# Designing a nanobody against an ORF6C domain-containing protein

The target is an ORF6C domain-containing protein from Flavobacteriales.

Target sequence: MSEINQNIIGDNNLQVGTNNGQIIQTKQIKQVTEVLHDPNQHITDAQALEIRNKITELVDMLASTGKNKGSLFKQEYNTFYKEFKISSYKLLPKDKYEEALIWLRKRNAYKGKKVLRQGNKEEWRKEQYTAIYFKAGNLGMSKEELYLFATEKLALKKPLTSLKELSDTRLEKLYKYIIVKE

Starting nanobody, numbered sequentially along the chain: QVQLQESGGGLVQAGGSLRLSCAASGNISILPRMGWYRQAPGKERELVASISLIGRTNYADSVKGRFTISRDNAKNTVYLQMNSLKPEDTAVYYCAAAANPEFFLTPLRLPDVDYWGQGTQVTVSS

All structures and binding outcomes here are computed, and none has been measured.

## Candidate 1

Q: Does giving the starting binder histidine in place of Pro32, valine in place of Ser52 and leucine in place of Ile54 sacrifice binding strength?

A: Yes, predicted strength falls sharply. Pro32 (CDR1) and Ser52 (CDR2) only graze the target's Glu127, while Ile54 (CDR2) rests against its Lys126, Glu127 and Thr130. The candidate has no reliable pose, and no single mutation can be blamed. The starting design remains the template, meaning the best design so far.

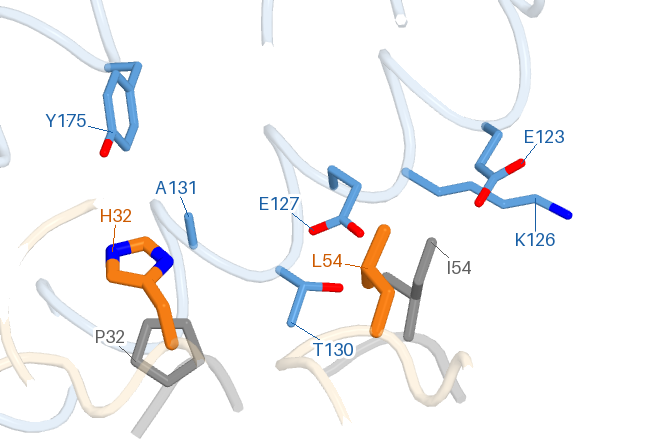
Positions 54 and 32 near target Lys126, Glu127 and Thr130, with the old side chains (Ile, Pro) gray, the new (Leu, His) orange and target residues blue. In every panel, a dashed line is a polar contact in that particular model; the text follows the consensus of the predictions, so the two can differ.

## Candidate 2

Q: Does threonine in place of Ile28 disrupt association with the target?

A: Yes, predicted association weakens. This CDR1 isoleucine has no steady target contact and the candidate has no dependable pose, so contacts leave the loss unexplained.

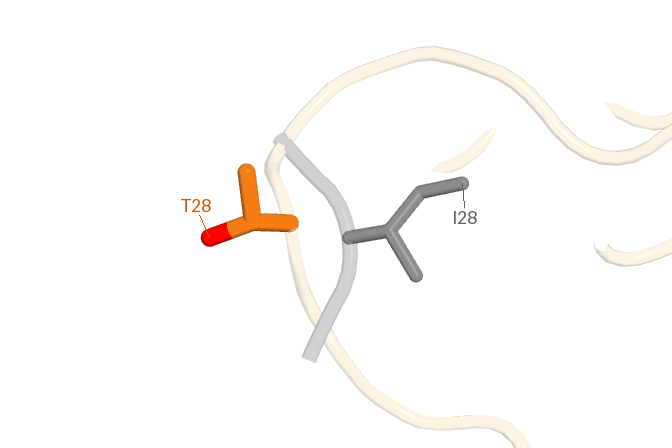
Threonine in place of Ile28, overlaid on the template's pose, with no target residue close enough to draw.

## Candidate 3

Q: With phenylalanine in place of Ser52, tryptophan in place of Phe103 and proline in place of Phe104, would the binder do better or worse?

A: Worse, by prediction, with no convincing pose. In the template's CDR3, Phe103 touches target Lys113, and Phe104 lies against Glu127, Gln128, Ala131 and Tyr175. Proline removes that broad ring and constrains the backbone, a plausible but unisolated cause.

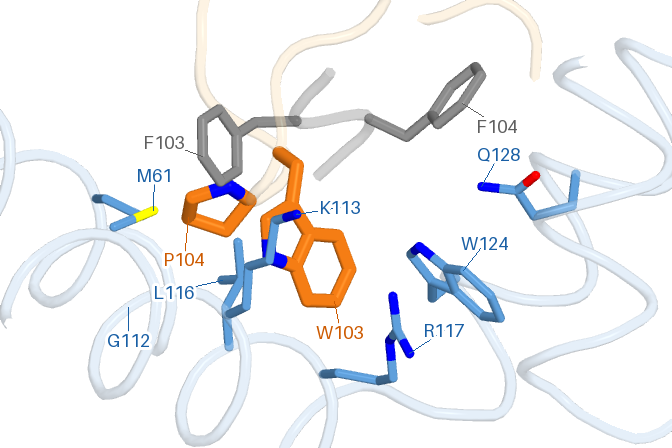
Tryptophan at 103 and proline at 104, overlaid on the template's pose near target Lys113, Trp124 and Gln128.

## Candidate 4

Q: Do isoleucine in place of Leu31, arginine in place of Pro32 and histidine in place of Arg56 make the binder stick better?

A: Yes, predicted binding improves, and this becomes the template. Arg32 forms a salt bridge with target Glu127, hydrogen-bonds to Gln128 and packs against Ala131 and Tyr175. Position 31 makes no steady contact either way, and CDR2's His56 gives up arginine's salt bridge to target Glu123.

The pose shifts: binder Ser29 gains target Lys135 and Asn138, while binder Ile30, Asn73 and Pro101 each lose contact with a former partner. Arg32's long, positive side chain likely helps, although the mutations arrive together.

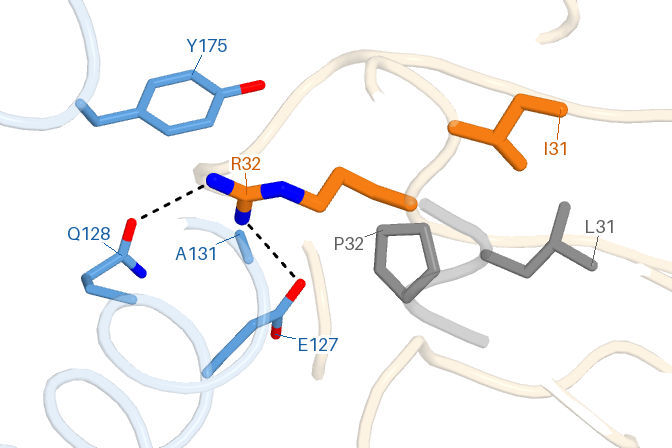
Arginine at 32 and isoleucine at 31, with target Glu127, Gln128, Ala131 and Tyr175.

## Candidate 5

Q: Does lysine in place of Arg109 sacrifice binding strength?

A: No, predicted strength is about the same, and the template stays. Arg109 in CDR3 forms a salt bridge with target Asp60, whereas lysine finds no steady partner. That bridge appears dispensable.

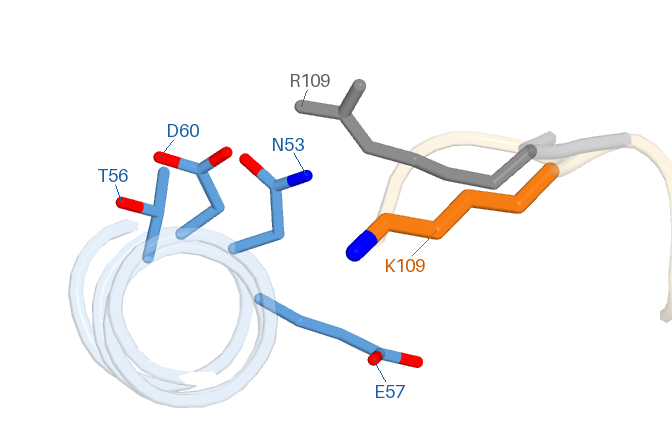
Lysine in place of Arg109, near target Glu57 and Asp60.

## Candidate 6

Q: Does leucine in place of Thr106 disrupt association?

A: No, predicted association strengthens, giving a new template. This CDR3 position keeps target Asp60 and Met61 and now reaches Leu116. The larger, nonpolar leucine probably fits the greasy methionine and leucine surface better. Elsewhere, binder Phe103 gains target Glu57 and Lys113, while Arg32 loses Ala131.

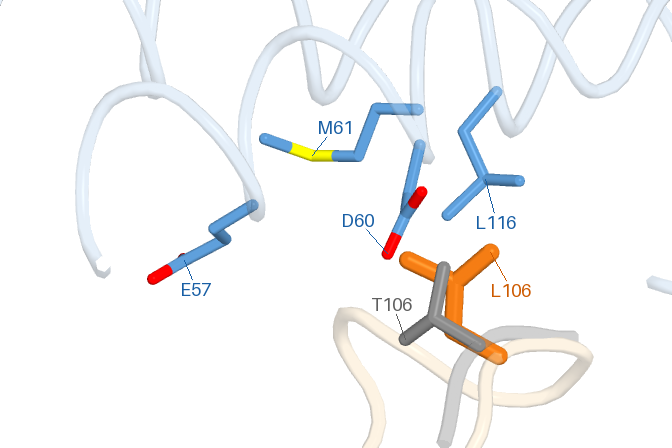
Leucine in place of Thr106, with target Asp60, Met61 and Leu116.

## Candidate 7

Q: Would threonine in place of Ile28, serine in place of Asn100 and methionine in place of Leu105 bind better or worse than the template?

A: Far worse, in the prediction, and no reliable pose emerges. The template's Ile28 now packs against target Phe134. In CDR3, Leu105 touches target Asn120 and Glu123, while Asn100 has no steady partner. Threonine at 28 is a suspect, having already hurt alone.

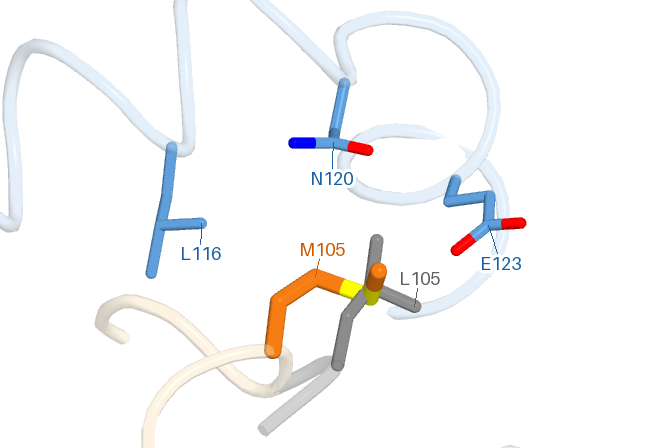
Methionine in place of Leu105, with target Leu116, Asn120 and Glu123.

## Candidate 8

Q: Does glycine in place of Arg32 help the binder stick?

A: No, predicted binding is much worse, with no trustworthy pose. Glycine has no side chain to reach target Glu127 or Gln128, suggesting that arginine's salt bridge and hydrogen bond anchor the interface.

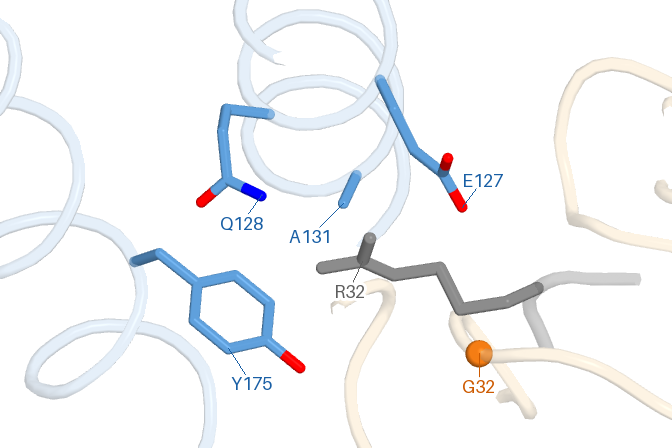
Glycine in place of Arg32, with target Glu127 and Gln128.

## Candidate 9

Q: Does glutamate in place of Arg32 sacrifice binding strength?

A: Yes, predicted strength drops steeply, again without a dependable pose. Glutamate would face target Glu127 with a like charge. Since glycine also fares badly, losing arginine's contacts may be explanation enough.

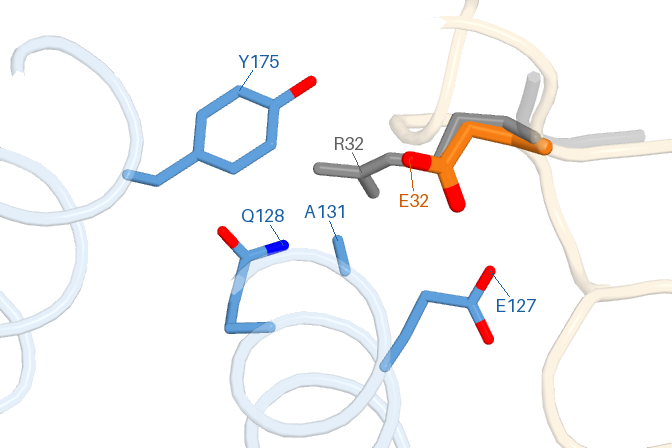
Glutamate in place of Arg32, with target Glu127 and Gln128.

## Candidate 10

Q: Do threonine in place of Ser29, asparagine in place of Ser52 and alanine in place of Leu53 disrupt association?

A: Yes, predicted association suffers severely, leaving no convincing pose. The template's Ser29 touches target Lys135 and hydrogen-bonds to Asn138, Ser52 only brushes Glu127, and Leu53 in CDR2 covers Glu127, Thr130 and Ala131. Alanine may be too short for that patch, but its effect is not isolated.

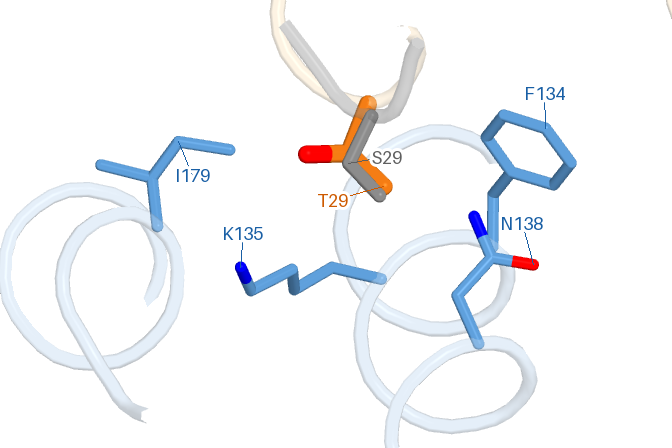
Threonine in place of Ser29, overlaid on the template's pose near target Lys135 and Asn138.

## Candidate 11

Q: Would serine in place of Asn100, glycine in place of Phe103 and methionine in place of Leu105 bind better or worse than the template?

A: Better, by prediction, so this becomes the template. Flexible Met105 keeps target Asn120 and trades Glu123 for nonpolar Leu116. Gly103 gives up the ring's contacts with target Glu57, Met61 and Lys113, and Ser100 makes no steady contact. Binder Arg32 regains target Ala131, Pro107 gains Asp60, and Glu102 loses Lys113.

No mutation earns sole credit. Candidate 7 shares Ser100 and Met105, so its loss may reflect Thr28, the absence of Gly103, or both.

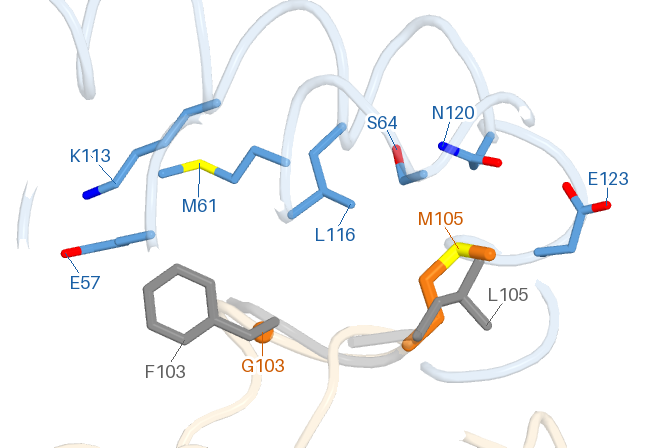
Methionine at 105 and glycine at 103, with target Met61, Lys113, Leu116 and Asn120.

## Candidate 12

Q: Do serine in place of Arg32, isoleucine in place of Leu106 and alanine in place of Pro107 make the binder stick better?

A: No, predicted binding is far worse, and the pose shifts. Ser32 holds none of arginine's contacts. Ile106 keeps target Leu116 but trades Asp60 and Met61 for Asn120, while Ala107 leaves Asp60 and only skims Leu116. Binder Ile28 also loses target Phe134, and Ser29 its hydrogen bond. Losing Arg32 probably contributes, given candidates 8 and 9.

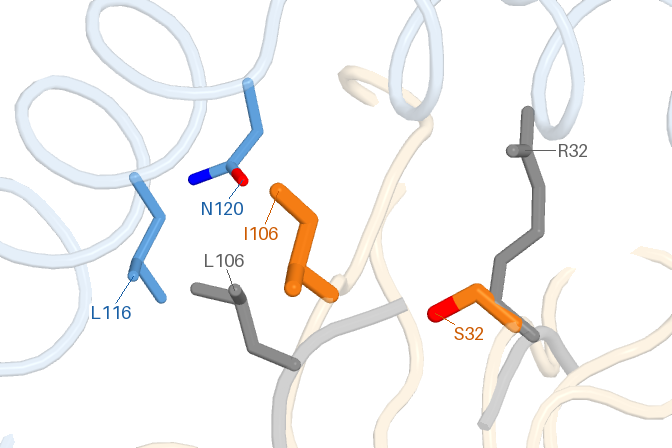
Isoleucine at 106 and serine at 32 near target Leu116 and Asn120, with the template overlaid on the new pose.

## Candidate 13

Q: Do valine in place of Ile28, tyrosine in place of Ser29 and histidine in place of Arg32 sacrifice binding strength?

A: Yes, predicted strength declines. Val28 still touches target Phe134. Tyr29 spreads over Phe134, Lys135, Asn138 and Ile179, moving its hydrogen bond from Asn138 to Lys135. His32 hydrogen-bonds to target Glu127 and Tyr175 but lacks the salt bridge and the bond to Gln128. The wider packing may not repay those losses.

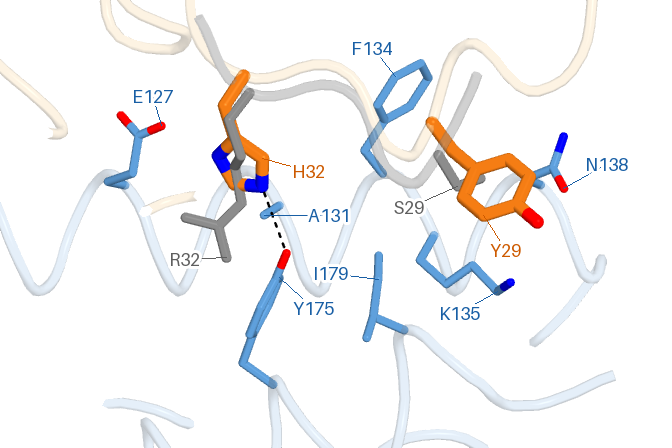
Histidine at 32 and tyrosine at 29, with target Glu127, Phe134, Lys135 and Tyr175.

## Candidate 14

Q: Does methionine in place of Ile28 disrupt association?

A: No, predicted association is essentially unaffected, and the template stays. Methionine only grazes target Phe134, where isoleucine packs against it. Nonpolar character may matter more here than that contact, consistent with threonine hurting even when no contact existed.

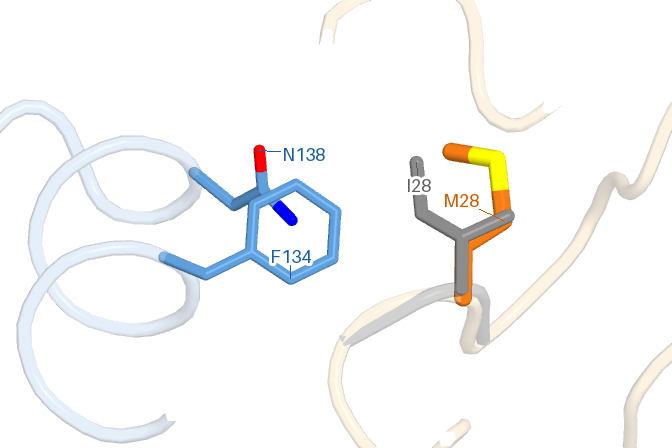
Methionine in place of Ile28, with target Phe134 and Asn138.

## Candidate 15

Q: Would threonine in place of Leu53 bind better or worse than the template?

A: Far worse, by prediction, with no reliable pose. Leu53 lies across target Glu127, Thr130 and Ala131. Shorter, polar threonine probably cannot cover this helix face, and alanine in candidate 10 fits the same reading.

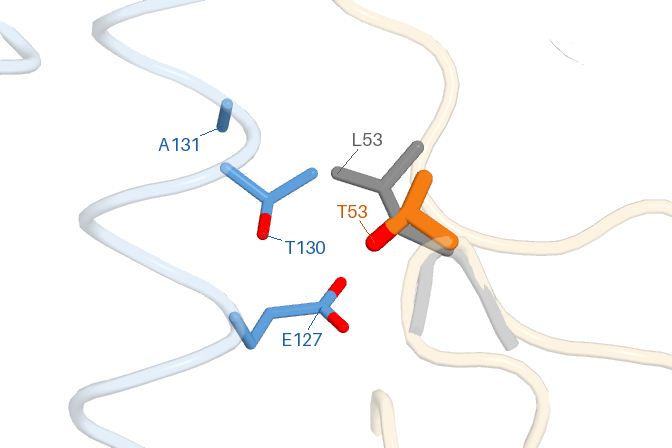
Threonine in place of Leu53, overlaid on the template's pose near target Glu127, Thr130 and Ala131.

## The final design and what the target favors

Candidate 11 is the overall best, predicted to bind far better than the start, with moderate confidence in its interface. It carries Ile31, Arg32, His56, Ser100, Gly103, Met105 and Leu106.

Final sequence: QVQLQESGGGLVQAGGSLRLSCAASGNISIIRRMGWYRQAPGKERELVASISLIGHTNYADSVKGRFTISRDNAKNTVYLQMNSLKPEDTAVYYCAAAASPEGFMLPLRLPDVDYWGQGTQVTVSS

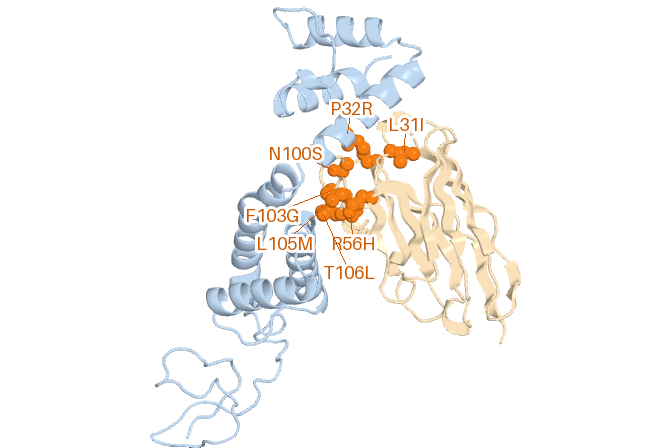
The final complex, with the target pale blue, the binder pale orange and the mutated side chains as orange spheres.

The predictions favor a binder that lies across the target's helices, with arginine at 32 engaging target Glu127 and Gln128. They also favor sizeable nonpolar side chains: Leu53 against target Thr130 and Ala131, Leu106 against Met61 and Leu116, and isoleucine or methionine at 28 near Phe134. Binder Ser29, Ile54, Phe104 and Met105 extend the modelled interface, although none is tested alone.

The binder's ring at 103 and salt bridge at 109 appear optional. The predictions advise against replacing Arg32, especially with a small or acidic residue, and against small polar side chains such as threonine at 28, 53 or 106.